# Varying a minibinder against the RapGH repressor

The target is the RapGH repressor from Bacillales, possibly a single domain of it.

Target sequence: MKSLGEVVRQRRRNKNLTLDQLATLIDSSKSYLSKLENNHIEKPKLSMMRKIAKQLDMDYNELVMHSNYVDMEKLSFKMPSATYYEIDSILEDPQNIIMVQGEILDKGDREKLLKMIQLLFDFE

Starting binder, 83 residues: LIPLFLYLLRRVGNESSARNVKESFQYILANSDDPQEREDIRFLIGLAQELIDVAQRTGSRRAFARAKRRVRRKAQALLAARQ

Predicted complex (target, then binder):
């Protein structure tokens, strides 16, 4: 997973902004922003991250996710020799492609299936 | 940060992962100076604690999944209230 500094640098470059230009836009210094992009600021102020997100047209939640505030490795379920599935999460995520016997389940199929699961197991 | 909580919640399956989400948001809270953000973070920490409490009270995966769905709905309601 890319670091916060890598994500910020990539987006800044994609918008054709120099370090000095972005620093001016967020009321910061070129030196501070350089340190941030090189991952030398362990826990940047959240107010600064909001400013960066606004100026680079990025999702603030995404920036925080790439930061040292969140340890994605510790959040991963670590049973590599065994696999488990959260069926309700899988069925509810529109980006998942779900197949049964070679047929893709559309949104209506998935809603119906989730309702059936809830009835079978007396879930709310 | 409510969307971030919902995103991380997808990866929560036991006490350990619920505790990691709680700890992440405790770090975020310690470094937030926006009153509304701080209020939301405290609520989200409480939701993560609900999952920890359920996991400690029962070993039932079904009970944990029910609590996770309840927690998800509460976070979604808060998100809707902020829009």
């Amino acid at each position: 997973m890319k670091s916060l500094g890598e994500v910020v640098r990539q987006r800044r470059r994609n918008k054709n902004l120099t370090l000095d230009q972005l620093a001016t836009l967020i009321d910061s210094s070129k030196s501070y922003l350089s340190k941030l992009e090189n991952n030398h600021i362990e826990k940047p102020k959240l107010s600064m991250m909001r400013k960066i997100a606004k100026q680079l047209d990025m999702d603030y939640n995404e920036l925080v996710m790439h930061s040292n505030y969140v340890d994605m490795e510790k959040l991963s379920f670590k049973m590599p020799s065994a696999t488990y599935y959260e069926i309700d999460s899988i069925l509810e995520d529109p980006q998942n492609i779900i197949m049964v016997q070679g047929e893709i389940l559309d949104k209506g199929d998935r809603e119906k299936l989730l309702k059936m699961i809830q009835l079978l197991f007396d879930f709310e | 940060l409510i969307p971030l909580f919902l995103y991380l919640l997808r990866r929560v399956g036991n006490e350990s992962s619920a505790r990691n989400v709680k700890e992440s948001f405790q770090y975020i809270l310690a470094n937030s100076d926006d009153p509304q953000e701080r209020e939301d973070i405290r609520f989200l920490i409480g939701l993560a604690q609900e999952l920890i409490d359920v996991a400690q009270r029962t070993g039932s995966r079904r009970a944990f999944a029910r609590a996770k769905r309840r927690v998800r709905r509460k976070a979604q309601a808060l998100l809707a209230a902020r829009q």

The site combines a helical surface of the target (R50, Y60, N61, V64, M65) with a largely hydrophobic stretch from Y69 to L75. The binder's N-terminus and first two helices cover most of it, while binder D33 and E37 pair with target R50.

All structures and binding effects here come from computation, with nothing measured experimentally. Each design is compared with the template, the best sequence up to that point.

## 1. S17Q

Binder S17, in helix 2, only grazes target L75. Glutamine here is expected to help binding, and this design becomes the template. Q17 rests against L75 and hydrogen bonds to the target backbone at L75 and S76, while binder S24 gains a hydrogen bond to the backbone of target Y69. The longer side chain probably spans a gap that serine cannot.

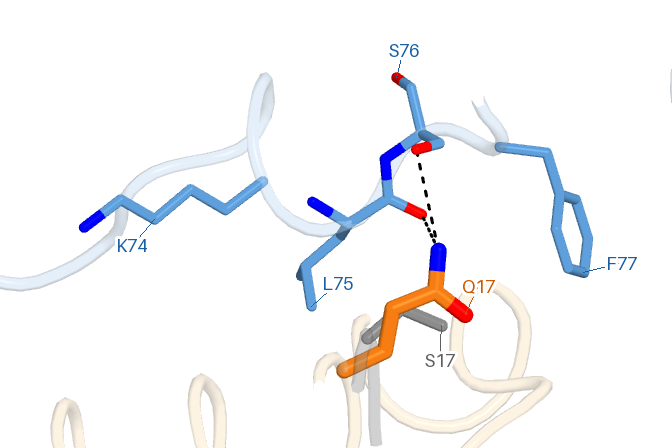
S17Q near target K74, L75, S76 and F77, with the old side chain gray, the new one orange and target residues blue. These views use one predicted model apiece and draw its polar contacts as dashes; only those that persist from model to model count as bonds in the text.

## 2. Y7Q/N14A

Binder Y7, in helix 1, lies against target M65 and M72, while loop residue N14 has no stable partner. Predicted affinity is higher, and both changes enter the template. Q7 keeps the M65 contact, A14 brushes target F77, and binder Q17 now reaches F77 too. Better seating near F77 may contribute, but neither change can be credited alone.

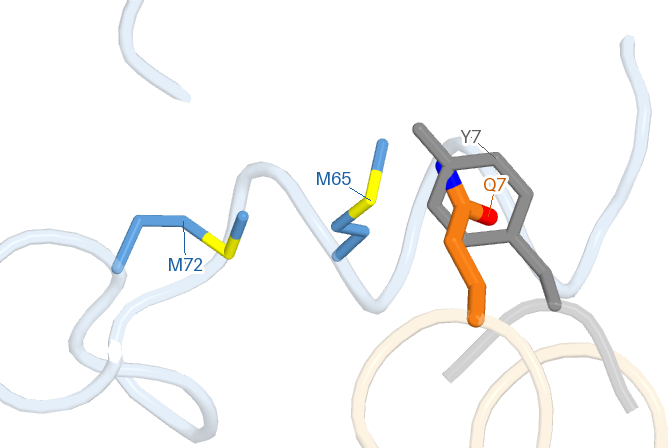
Y7Q beside target M65 and M72.

## 3. Q17N

In the template, Q17 contacts target L75 and F77. Shortening it to asparagine is computed to be unfavorable, so glutamine stays. N17 hydrogen bonds to the backbone of target K74 but gives up both packing contacts, suggesting that an amide needs sufficient reach here.

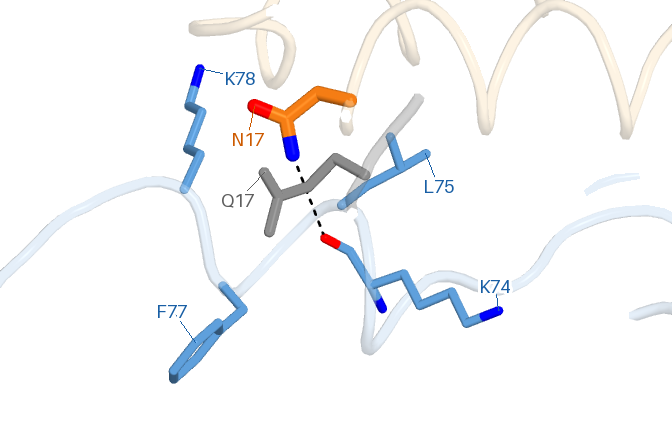
Q17N with target K74, L75, F77 and K78.

## 4. Y27R/I28L

In binder helix 2, Y27 touches target K43 and Y69, and I28 touches target L46 and Y69. Predicted affinity is about the same, and the template stands. L28 adds target V64. R27 hydrogen bonds to the Y69 backbone but brings its positive charge near K43, so gains and repulsion may cancel.

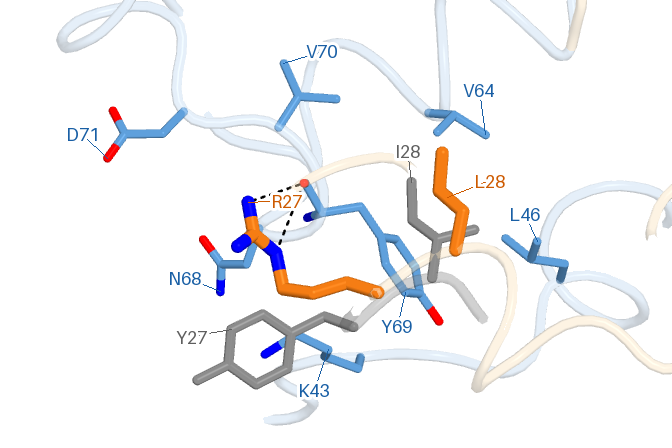
Y27R/I28L among target K43, L46, V64 and Y69.

## 5. L44N/R61Q

Neither binder L44 (helix 3) nor binder R61 (helix 4) steadily contacts the target. The pair is expected to hurt binding greatly and is dropped. The new residues make no steady contacts either, so direct interactions do not explain the loss. Replacing leucine with polar asparagine might disturb the binder's fold, though the changes are not separated.

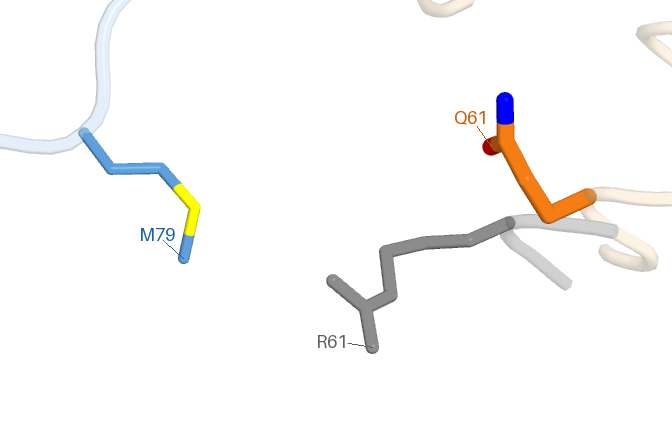
R61Q near target M79.

## 6. N20Y

Binder N20, in helix 2, leans on target K74 and hydrogen bonds to its backbone. With tyrosine, predicted affinity is lower, and N20 is retained. Y20 contacts target K74 and L75 and bonds to the backbone of target D71 instead. Despite these contacts, the ring may be too bulky to sit comfortably.

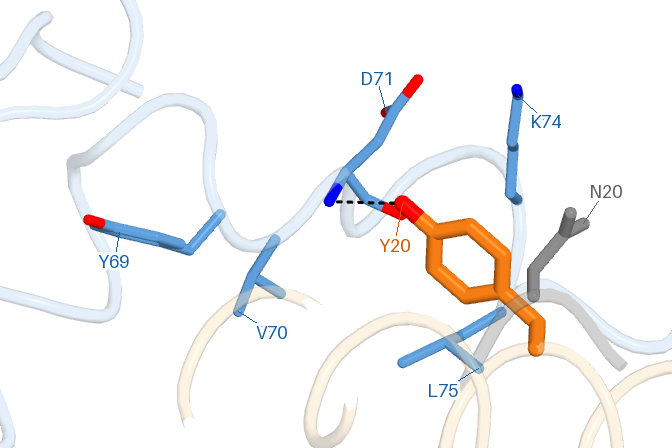
N20Y alongside target D71, K74 and L75.

## 7. R11M

R11, in binder helix 1, lies across target M72 and L75. Methionine is expected to hurt, and the template keeps arginine. M11 reaches only M72. Arginine's long side chain offers packing surface as well as charge, and probably bridges the two hydrophobic residues better.

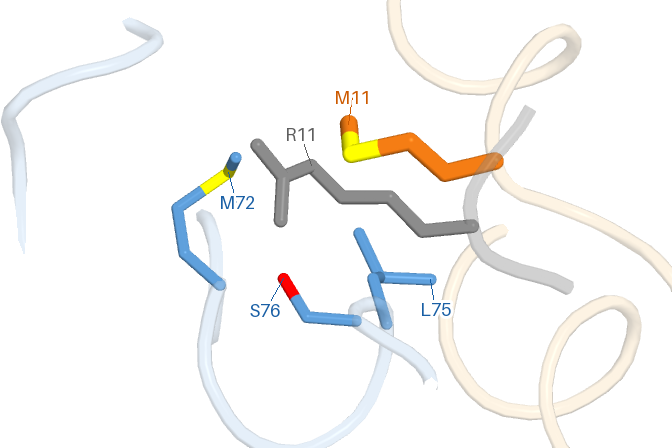
R11M with target M72, L75 and S76.

## 8. D33Y/R61I

Binder loop residue D33 forms a salt bridge with target R50, while binder R61 has no regular partner. The combination is computed to be strongly unfavorable and is set aside. Neither replacement holds a target contact, and binder N31 loses its backbone hydrogen bond with target L46. Losing the charge pair is a plausible cause, but R61I may contribute.

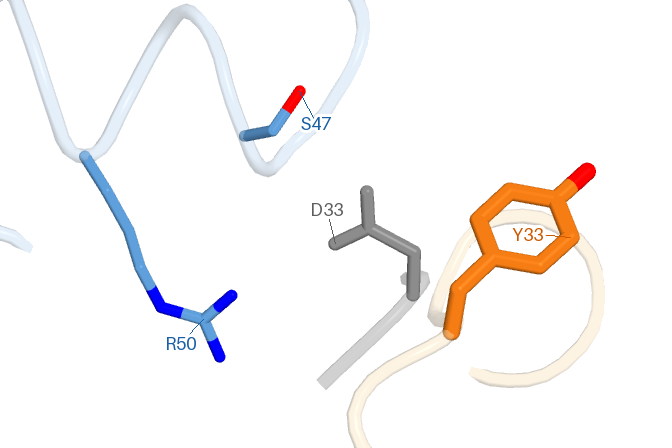
D33Y beside target S47 and R50.

## 9. L8Y

Binder L8, in helix 1, nestles against target V70 and L75. Predicted affinity is far lower with tyrosine, so leucine remains. The binder can no longer be placed reliably, leaving no new contacts to interpret. A larger ring with a polar tip probably does not fit this hydrophobic spot.

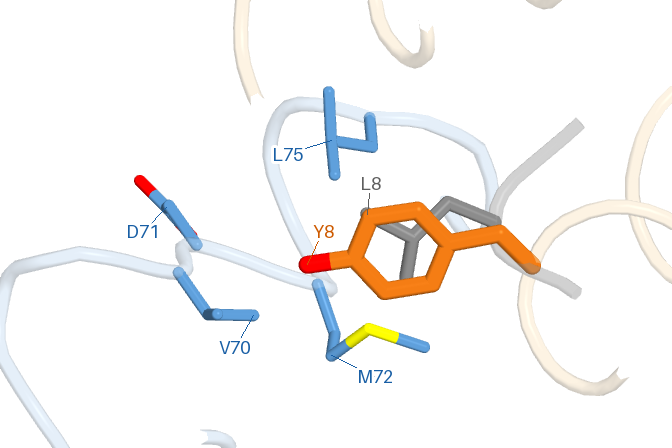
L8Y with target V70, D71, M72 and L75.

## 10. Q17I

Isoleucine replaces binder Q17, which sits against target L75 and F77. This is expected to hurt considerably and is not kept. I17 retains only L75, and binder R11, S24 and I28 lose contacts elsewhere. A shorter, branched side chain without an amide may shift how helix 2 sits.

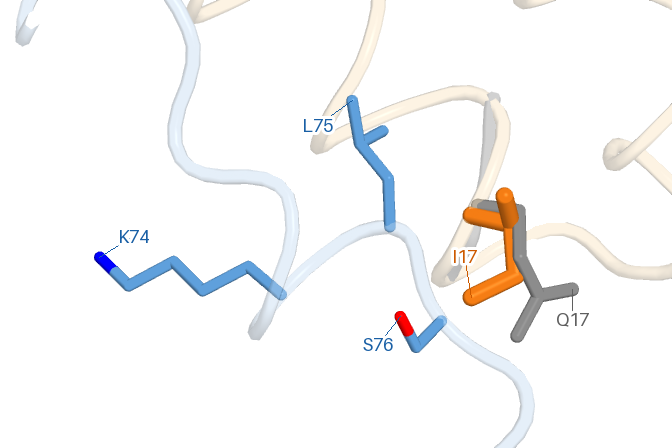
Q17I near target K74, L75 and S76, with the old binder overlaid on the new pose.

## 11. R72I

Binder R72, in helix 4, hydrogen bonds to the backbone of target D122 and touches target F123. The change is computed to be unfavorable, so arginine stays. I72 makes no lasting target contact, presumably because it lacks the length and hydrogen-bond donors to engage the target's C-terminal tail.

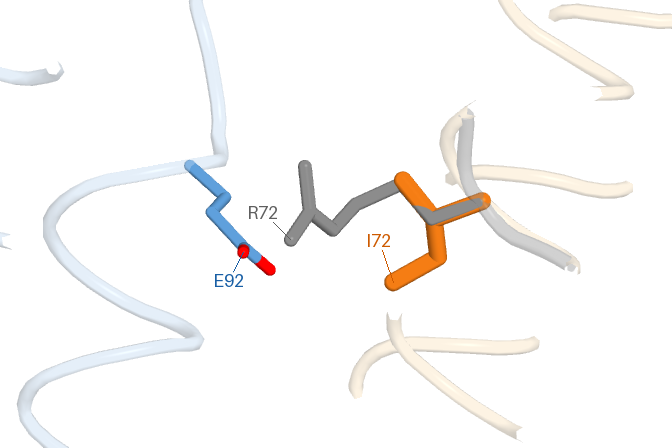
R72I and target E92, with the old binder superimposed on the new pose.

## 12. I28L

Binder I28, which contacts target L46 and Y69, now changes alone. Predicted affinity is higher, and L28 joins the template. Its partners are the same, so the contacts do not explain the gain; leucine may fit better or favor the helix. Since design 4 has the same parent, Y27R probably offsets this benefit there.

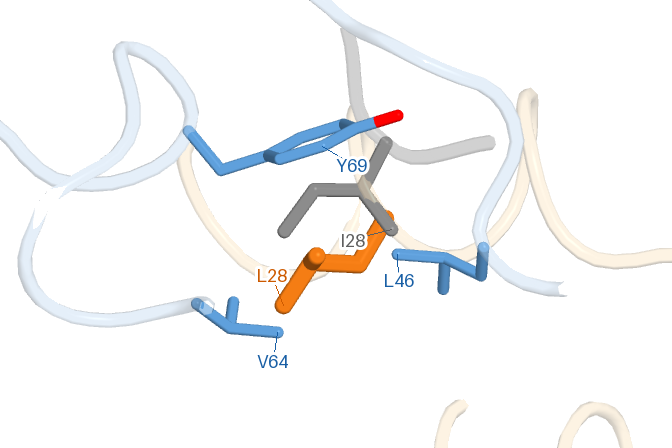
I28L among target L46, V64 and Y69.

## 13. V21G

V21, in binder helix 2, presses against target L75. Removing its side chain is expected to hurt, and valine is kept. G21 hardly reaches L75, although new contacts appear at target S76 and F77. Glycine likely leaves a packing gap and loosens the helix.

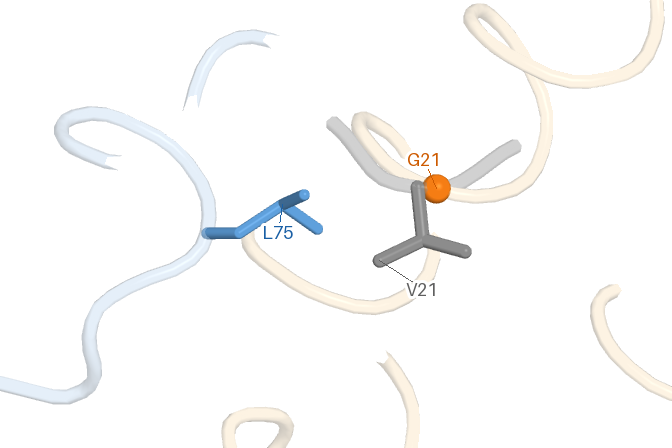
V21G beside target L75.

## 14. R73K

Binder R73, in helix 4, only skims target E124 in the template. Lysine is computed to be roughly neutral and is not adopted. K73 forms a salt bridge with target D122, but charge pairs exposed to water often add little, which may apply here.

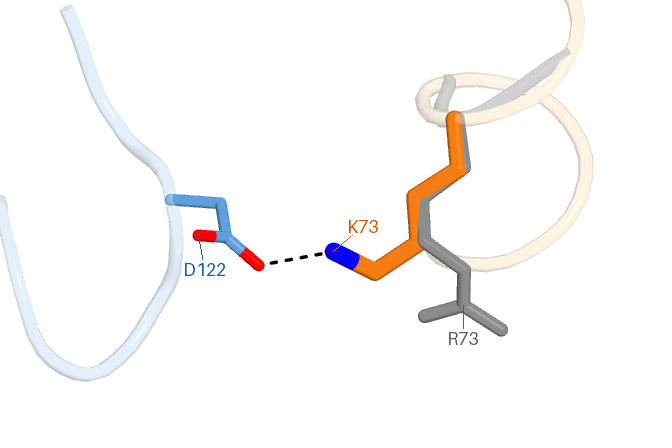
R73K and target D122, with the old binder laid over the new pose.

## 15. L1S

The binder's first residue, L1, covers target Y60 and V64. Serine gives much lower predicted affinity, so the template is unchanged. S1 merely brushes target N61, and binder P3 loses its contact there. Leucine seems to anchor the N-terminus on a hydrophobic patch that a small polar residue cannot cover.

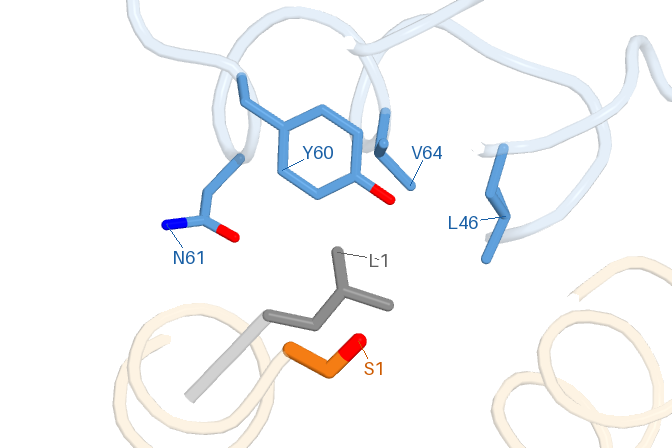
L1S with target L46, Y60, N61 and V64.

## 16. N20D

Binder N20 contacts target K74 and bonds to its backbone. Aspartate leaves predicted affinity essentially unchanged, and asparagine stays. D20 loses the hydrogen bond and only grazes target K74 and L75. That bond therefore appears dispensable, which supports bulk as the difficulty with N20Y.

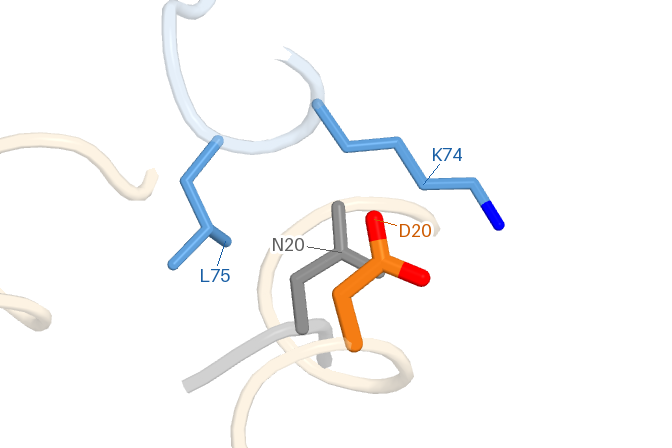
N20D next to target K74 and L75.

## 17. Q7I

Binder Q7 rests on target M65. Isoleucine is expected to make little difference and is not carried forward. I7 has only marginal contact with M65, suggesting that this interaction contributes little.

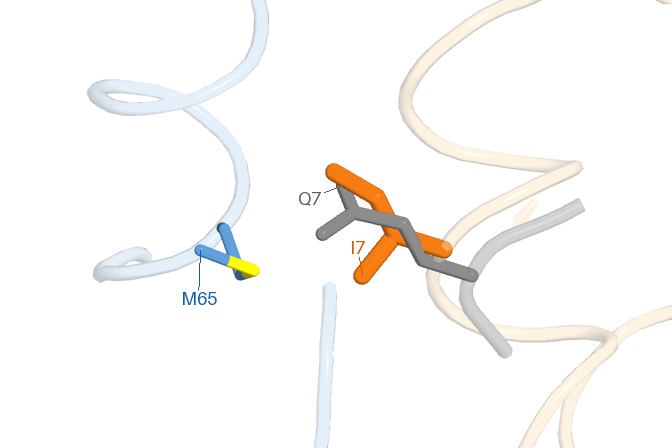
Q7I beside target M65.

## The best design and what the target wants

Design 12, carrying Y7Q/N14A/S17Q/I28L, is the best overall, with far higher predicted affinity than the start and a confidently modelled interface.

Final sequence: LIPLFLQLLRRVGAESQARNVKESFQYLLANSDDPQEREDIRFLIGLAQELIDVAQRTGSRRAFARAKRRVRRKAQALLAARQ

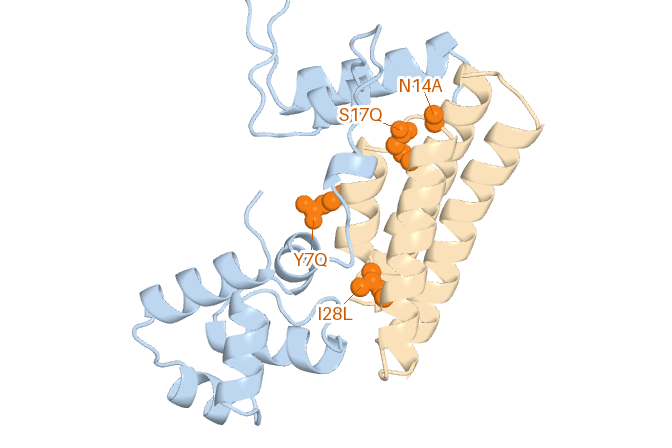
The final complex, with the target pale blue, the binder pale orange and side chains that differ from the start as orange spheres.

The predictions favor well-fitted aliphatic side chains on the target's hydrophobic patches: binder L1 on target Y60 and V64, binder L8 and V21 around target L75, and binder L28 on target L46 and Y69. Long polar side chains, binder R11 and Q17, complete the packing around L75. Binder position 20 accepts compact asparagine or aspartate, while positions 7 and 73 allow some variation.

The predictions also favor keeping binder R72 and, less certainly, acidic residues near target R50, where binder E37 holds a salt bridge. They disfavor tyrosine at binder positions 8 and 20, shorter side chains at 1, 11, 17 and 21, and probably positive charge beside target K43. Even residues without steady target contacts deserve caution, given the large predicted loss with L44N/R61Q.